Biochemist: The target is a DUF1508 domain-containing protein from Sphingobium indicum: MSYYILAEKNERFGWTIQFGDKDKETVNAERDDYVSNGIKRKNLKVITAKSARKSDCDAAVASLNAKEA

The starting binder is a nanobody, numbered sequentially along its chain: QVQLQESGGGLVQAGGSLRLSCAASERTSSIYRIGWFRQGPGKEREFAAAIRWSSDLTYYADSVKGRFTISRDNDKNTVYLQMNSLKPDDTAVYYCAAKTGRNAYDIRDPEEWNYWGQGTQVTVSS

Here is the predicted structure of the unmutated complex.
């Protein structure tokens, strides 16, 4: 079972986790709410993590940051 | 500091309805989400529902989806949980909780939530 996380790009820290849920559409709704509050869509990504464990979510974000380094 | 006061619990027959209320003591600007958790006899505290304070985004546990409705009245700093088609398995102490930060690894995890009410008992008889 996949876990979905919303990441936001920060100038100082790179991508950081903002929200996670087992249901992708729930995470998509959170992303859309961020956009409606003025966060640019290019600074948001929905990615997958192995599980809801903090270490798995952090690893997914670390992988995203490594791709953009 | 946020203080939360639940009300509306009680005894109800299976198939019946109850409406819980959670009044927050502080301005809504310090609260990002309000949610309801419940703890049945011999069980761990589990997520039931949550709502975004500034929008109408709602979240439900699978076990209550379609039967429970969470709503808010920001003028009264109050969140409601309308519980319909109640089952004996819904018997639990229901806790209101507040989250002040936007970020959440898992909103279903009680450890993510900053402030808690004292709980209100809901008992559903068969």
């Amino acid at each position: 079972m996949s876990y979905y996380i919303l990441a936001e790009k920060n100038e100082r820290f790179g991508w950081t986790i903002q929200f996670g849920d087992k249901d992708k559409e729930t995470v998509n709704a959170e992303r859309d709410d961020y956009v409606s509050n003025g966060i640019k869509r290019k600074n948001l990504k929905v990615i997958t993590a192995k599980s809801a464990r903090k270490s798995d979510c952090d690893a997914a974000v670390a992988s995203l940051n490594a791709k953009e380094a | 500091q946020v203080q939360l006061q639940e009300s509306g619990g009680g005894l109800v027959q299976a198939g019946g309805s109850l409406r819980l209320s959670c009044a927050a003591s502080e301005r809504t600007s310090s609260i990002y989400r309000i949610g309801w958790f419940r703890q049945g006899p011999g069980k761990e505290r589990e997520f039931a529902a949550a709502i975004r304070w500034s929008s109408d985004l709602t979240y439900y546990a699978d076990s209550v989806k379609g039967r429970f409705t969470i709503s808010r009245d920001n003028d009264k700093n109050t969140v409601y949980l309308q519980m319909n088609s109640l089952k004996p398995d819904d018997t639990a102490v229901y806790y209101c909780a507040a989250k002040t930060g936007r970020n959440a690894y898992d909103i279903r995890d009680p450890e993510e939530w900053n402030y808690w009410g004292q709980g209100t008992q809901v008992t559903v008889s068969s």

How does it sit?

Structural biologist: Every structure and outcome here is a computer prediction, not a measurement. CDR3 runs along a target strand, with Ala104 hydrogen-bonding backbone to backbone with the target's Gln18 and Gly20. The binder's Tyr105 rests against target Ile17, Lys54 and Cys57, while its Arg102 and Arg108 form salt bridges with target Glu8 and Asp21. Arg33 in CDR1 and Arg52, Leu57 and Tyr59 in CDR2 face the target helix bearing Glu30 and Asp33.

Biochemist: What comes of N103R and A104H, in CDR3?

Structural biologist: The pair outperforms the start in silico and is carried forward. Arg103 keeps asparagine's contact with target Gln18 and adds a hydrogen bond to the target's Ile17 backbone, plausibly through its longer reach. His104 retains the backbone bond to target Gln18, while the one to Gly20 passes to the binder's Tyr105. Neither mutation can take sole credit.

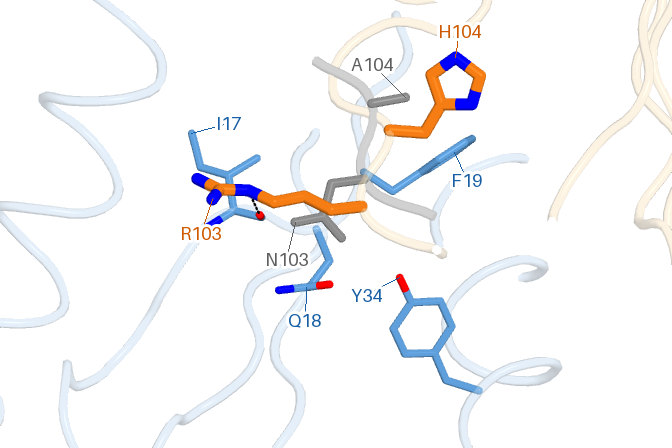
A104H and N103R near target Ile17, Gln18, Phe19 and Tyr34, with old side chains gray, new ones orange and target residues blue. These views use one predicted model apiece and draw its polar contacts as dashes; only those that persist from model to model count as bonds in the text.

Biochemist: Next come R33Y, L57F, Y59G and R103K.

Structural biologist: They underperform the best design so far by a wide margin in silico, and the binder cannot be placed reliably. Its Arg33 and Tyr59 both bonded to target Glu30 and touched Phe19. Losing that charge and that ring may undermine the helix contact, though the blame cannot be divided.

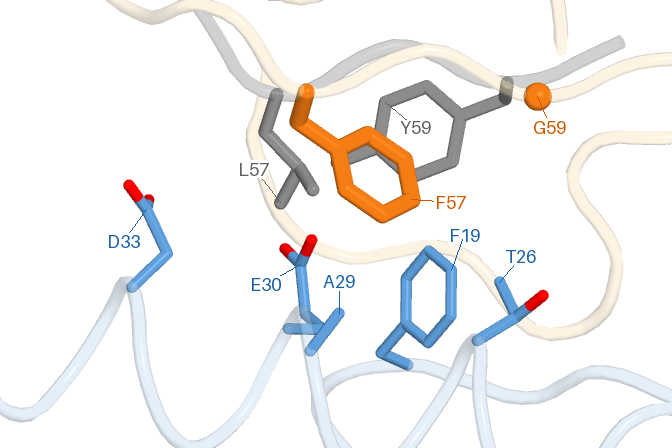
L57F and Y59G beside target Phe19, Thr26, Ala29, Glu30 and Asp33.

Biochemist: And R33Y with R102K, Y105S and I107Q?

Structural biologist: In silico, this set underperforms heavily, with no trustworthy binding position. Serine cannot fill the binder's Tyr105 site against target Ile17 and Lys54, and glutamine puts a polar group where its Ile107 met target Phe19. The arginines paired with target Glu30 and Glu8 also go, so several causes are possible.

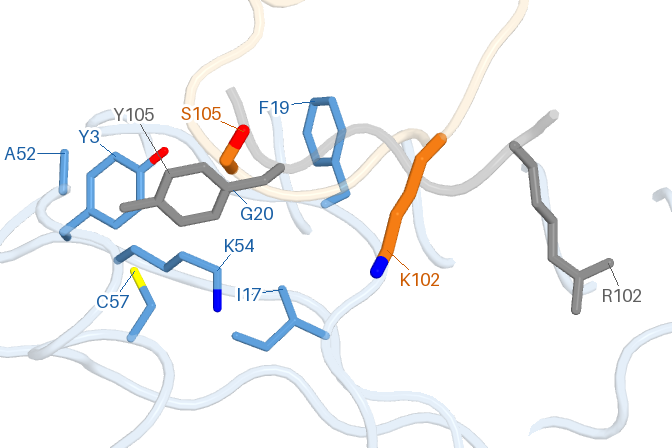
Y105S and R102K with target Tyr3, Ile17, Phe19, Gly20, Lys54 and Cys57.

Biochemist: What about L57Y, R102Y, Y105F and D106E?

Structural biologist: The variant greatly underperforms in silico, and its placement is uncertain. Tyrosine cannot reproduce the salt bridge from the binder's Arg102 to target Glu8, which is one suspect. Another is the bulkier ring replacing its Leu57 against the target helix.

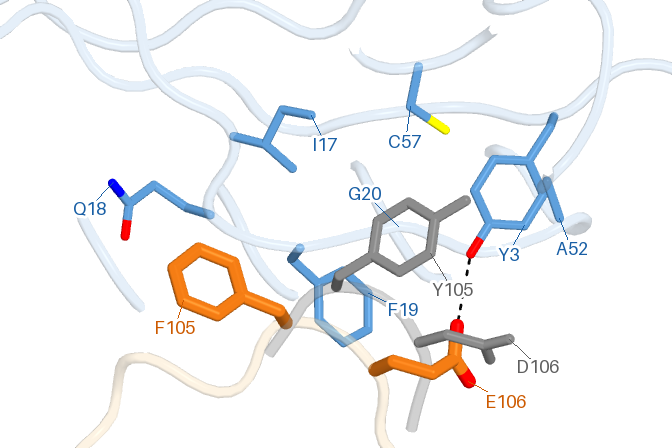
Y105F and D106E near target Tyr3, Ile17, Gln18, Phe19 and Gly20.

Biochemist: Suppose CDR3 takes D109A and E111S.

Structural biologist: That ties with the best design so far in silico and is not kept. Neither position holds a lasting contact with the target, before or after, so these negative charges seem dispensable.

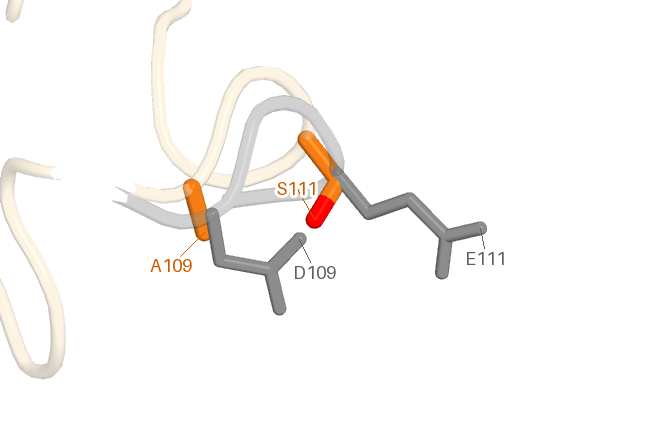
D109A and E111S, with no target residue close enough to draw.

Biochemist: How do T100V, H104E, Y105F and D106N fare?

Structural biologist: They come out about level in silico, so nothing is adopted. The binder's Phe105 still lies against target Ile17 and Lys54, suggesting that tyrosine's hydroxyl is optional. Its Glu104 bonds to the target's Gln18 and Gly20 backbone, but brings a negative charge near Glu30. Binder position 100 stays out of contact and 106 remains marginal.

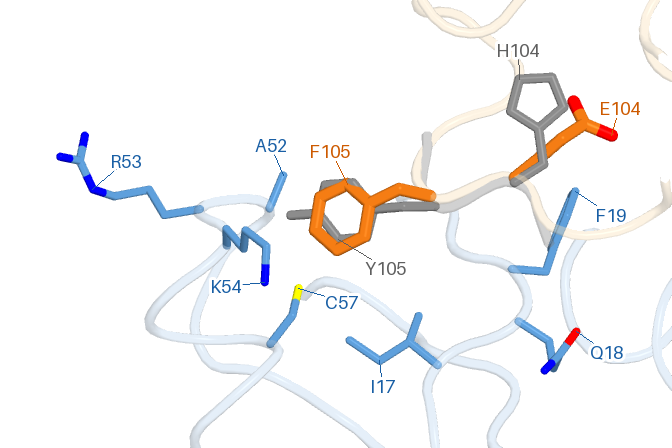
Y105F and H104E by target Ile17, Gln18, Phe19, Lys54 and Cys57.

Biochemist: Then R33F, R102L, R103Y and Y105L?

Structural biologist: Together they underperform severely in silico, yielding no dependable pose. Uncharged side chains replace the binder arginines that paired with target Glu30 and Glu8 and bonded to the Ile17 backbone. That probably suits this acidic surface poorly, although binder position 105 also loses its ring.

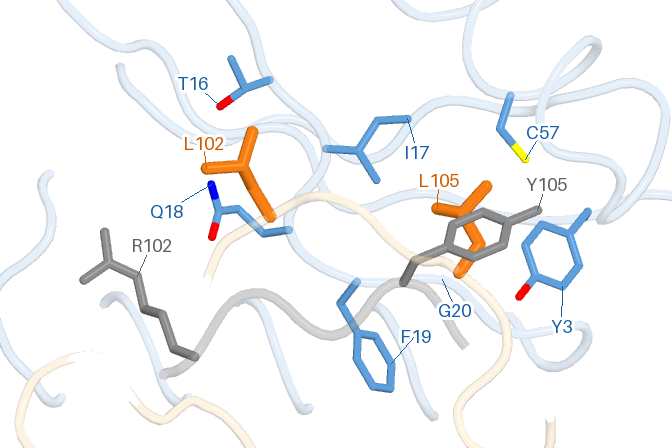
Y105L and R102L with target Tyr3, Ile17, Gln18, Phe19 and Cys57.

Biochemist: What happens with Y59V, R103Y, D106N and I107L?

Structural biologist: This combination outperforms in silico and becomes the best design so far. The binder's Val59 keeps contact with target Thr26 but gives up Phe19 and Glu30, which its His104 and Tyr32 respectively pick up. Tyr103 lies against target Ile17 and Gln18 without arginine's hydrogen bond, Leu107 still meets Phe19, and Asn106 only grazes the target. Removing a negative charge near an acidic surface might help, but D106N was also in the previous tie, and the contacts single out no cause.

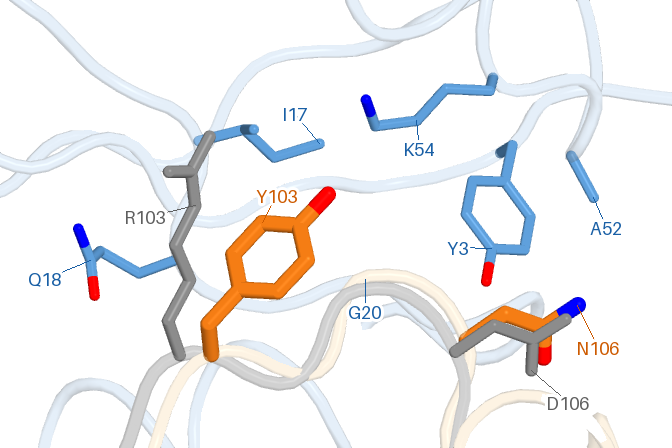
R103Y and D106N near target Tyr3, Ile17, Gln18, Gly20, Ala52 and Lys54.

Biochemist: What does the reversal V59Y do alone?

Structural biologist: It makes no real difference in silico, and valine stays. The binder's Tyr59 regains target Phe19 and the hydrogen bond to Glu30, while its His104 and Tyr32 let go of them. These contacts look interchangeable, so valine probably does not explain the preceding gain.

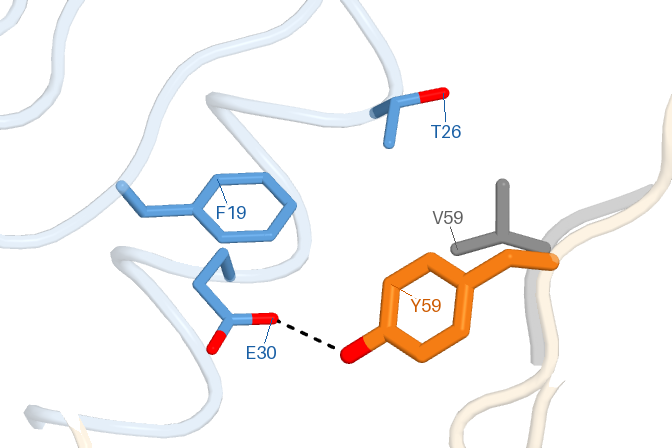
V59Y facing target Phe19, Thr26 and Glu30.

Biochemist: Now take R33T, R52Y, S55F and Y103K.

Structural biologist: The set underperforms in silico. The binder's Arg33 and Arg52 salt bridges to target Glu30 and Asp33 disappear. Thr33 makes no lasting contact, though Tyr52 hydrogen-bonds to target Glu30 and Phe55 leans on the same helix. The binder's Leu57 and Val59 lose helix contacts, and its Lys103 keeps target Gln18 but not Ile17. Rings may be poor substitutes for charge here, but no mutation is isolated.

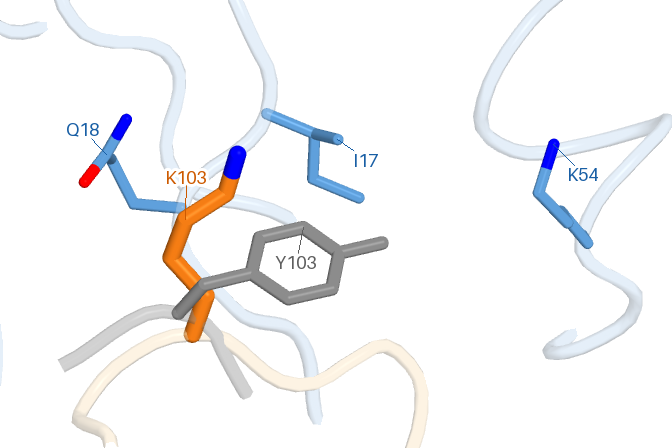
Y103K beside target Ile17, Gln18 and Lys54.

Biochemist: And K99Q, early in CDR3?

Structural biologist: On its own, it underperforms in silico. Neither lysine nor glutamine engages the target consistently, so direct contacts do not explain this. The binder's His104 loses target Phe19 while its Arg52 gains Glu30, perhaps reflecting a shift in the loop.

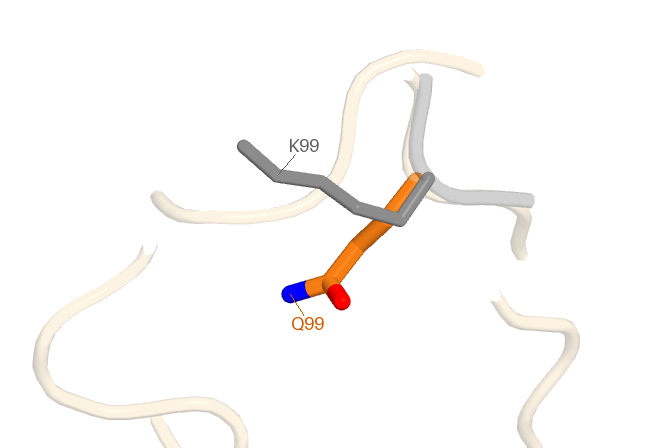
K99Q, with no target residue near enough to show.

Biochemist: What about R108K?

Structural biologist: It underperforms sharply in silico, despite keeping the charge. The binder's Arg108 pairs with both Asp21 and Asp23 in a target loop, whereas lysine holds only Asp21. Arginine's broad, flat guanidinium group can probably span neighboring carboxylates in a way that lysine's compact amine cannot.

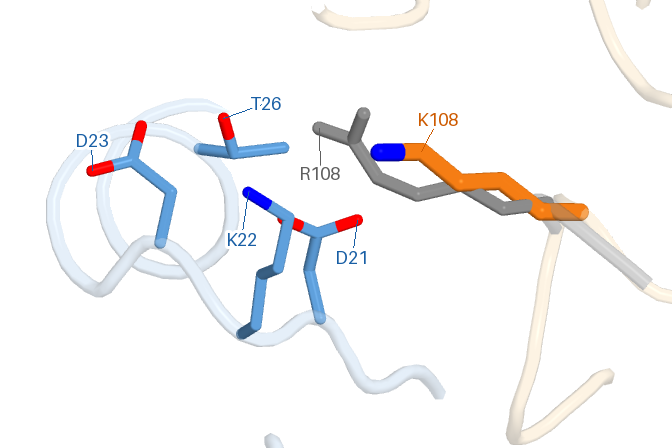
R108K at target Asp21, Lys22, Asp23 and Thr26.

Biochemist: And R102L by itself?

Structural biologist: Here the design underperforms by a large margin in silico. The binder's Arg102 forms a salt bridge with target Glu8 and lies against Tyr34, while leucine merely brushes Gln18 and Tyr34. The site seems to need both reach and charge. This may have contributed to the earlier setbacks involving this position, though the lysine variant kept its charge.

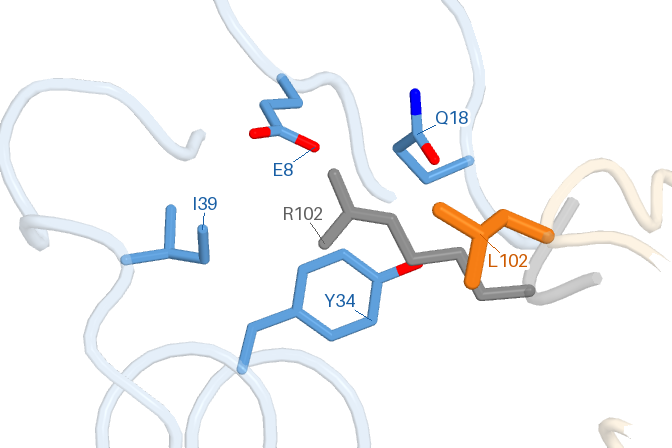
R102L among target Glu8, Gln18, Tyr34 and Ile39.

Biochemist: How about R33K, R52Q, L57H and R108S?

Structural biologist: They underperform drastically in silico, and no credible docking emerges. The binder loses the arginines facing target Glu30, Asp33, Asp21 and Asp23, plus its leucine against the helix. Given the R108K result, serine at 108 could account for much of this.

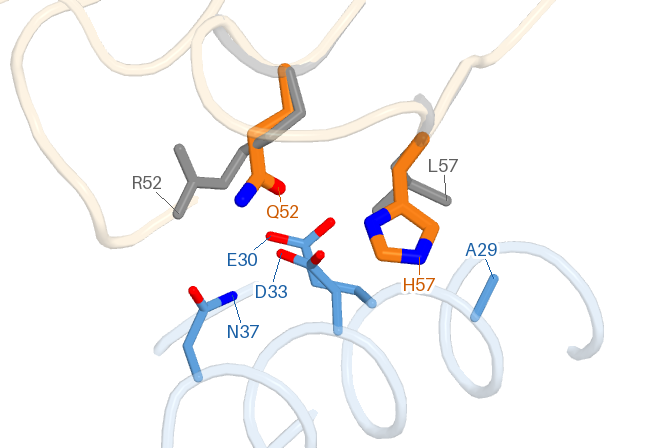
L57H and R52Q, overlaid on the earlier design's pose, with target Ala29, Glu30, Asp33 and Asn37.

Biochemist: What follows from Y32Q, Y103R, Y105F and R108S?

Structural biologist: In silico they underperform by a long way. The binder's Ser108 loses the target's Asp21 and Asp23, and its Gln32 loses the hydrogen bond to Glu30. Arg103 bonds to the target's Ile17 backbone but sits near the like-charged Lys54, while Phe105 stays against Ile17. Both of those residues were tolerated earlier, making R108S the likeliest cause.

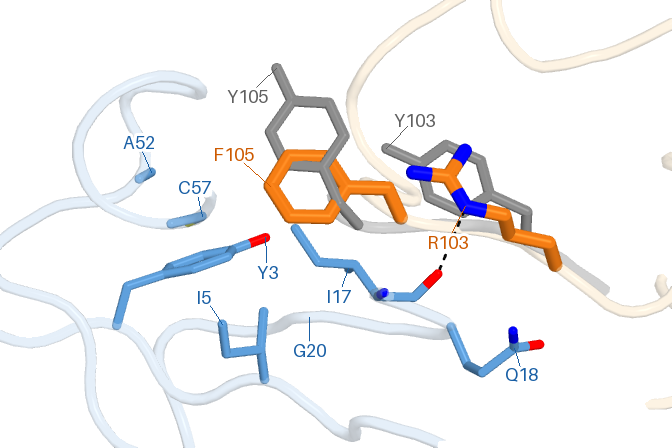
Y105F and Y103R near target Tyr3, Ile17, Gln18, Gly20 and Cys57.

Biochemist: What does Y103Q do?

Structural biologist: It outperforms the best design so far in silico and takes its place. Where tyrosine simply lay against target Ile17 and Gln18, glutamine hydrogen-bonds to the Ile17 backbone and keeps the Gln18 contact. A long, flexible donor seems to suit this exposed strand. The binder's Tyr105 also gains contact with target Asp58, while its Tyr32 releases Glu30.

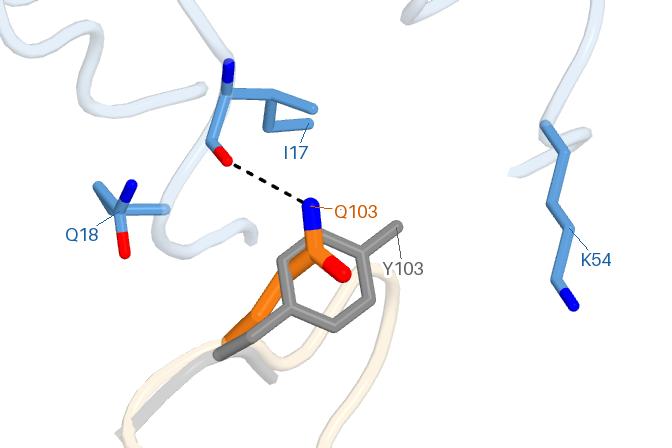
Y103Q alongside target Ile17, Gln18 and Lys54.

Biochemist: And the reversal H104A?

Structural biologist: Performance in silico is essentially unchanged, and histidine is retained. Alanine makes the same backbone bonds to target Gln18 and Gly20 and still touches Phe19. The main chain apparently does the work here, which hints that N103R drove the first round's gain.

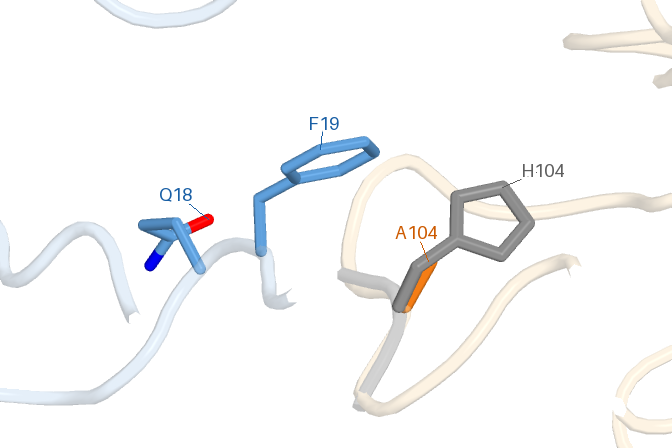
H104A next to target Gln18 and Phe19.

Biochemist: What about Q103R with L107I?

Structural biologist: The pair roughly matches the best design so far in silico and is not adopted. Like glutamine, the binder's Arg103 bonds to the target's Ile17 backbone and touches Gln18, so that bond may matter more than charge. Isoleucine meets target Phe19 just as leucine does.

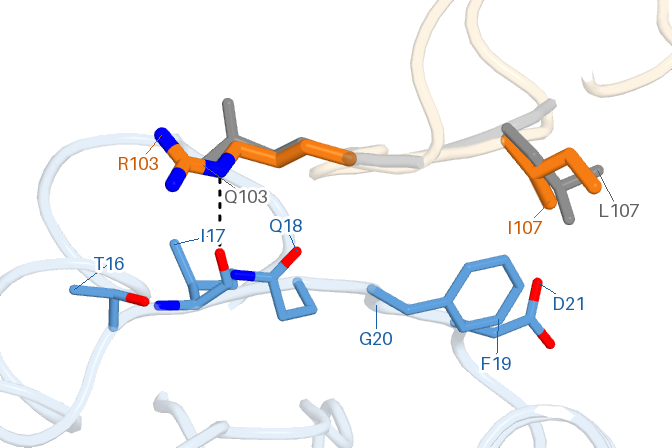
Q103R and L107I along target Thr16 through Asp21.

Biochemist: Which design is best overall?

Structural biologist: The one from the Y103Q round, which far outperforms the start in silico and has a confidently predicted interface. It carries Y59V, N103Q, A104H, D106N and I107L relative to the start: QVQLQESGGGLVQAGGSLRLSCAASERTSSIYRIGWFRQGPGKEREFAAAIRWSSDLTVYADSVKGRFTISRDNDKNTVYLQMNSLKPDDTAVYYCAAKTGRQHYNLRDPEEWNYWGQGTQVTVSS

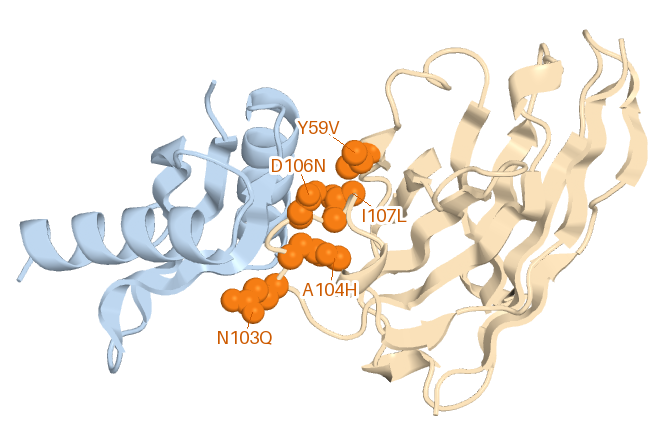
The whole final complex, with the target pale blue, the binder pale orange and side chains that differ from the start as orange spheres.

Biochemist: So what does this target want from a binder?

Structural biologist: The predictions favor a CDR3 paired with the target's Gln18 to Gly20 strand and flanked by arginines: Arg102 for target Glu8 and Tyr34, and Arg108 for Asp21 and Asp23. Between them, binder position 103 does well with a long hydrogen-bond donor, glutamine or arginine, and 104 tolerates varied side chains. An aromatic ring at 105 and leucine or isoleucine at 107 suit target Ile17 and Phe19 respectively.

Against the target helix, they favor keeping the binder's Arg33, Arg52 and Leu57, though these were only changed in groups. Binder position 59 accepts valine or tyrosine. For predicted binding, avoid stripping the arginines that face acidic residues, trading Arg108 even for lysine, or assuming that a residue without target contacts, such as the binder's Lys99, is free to change.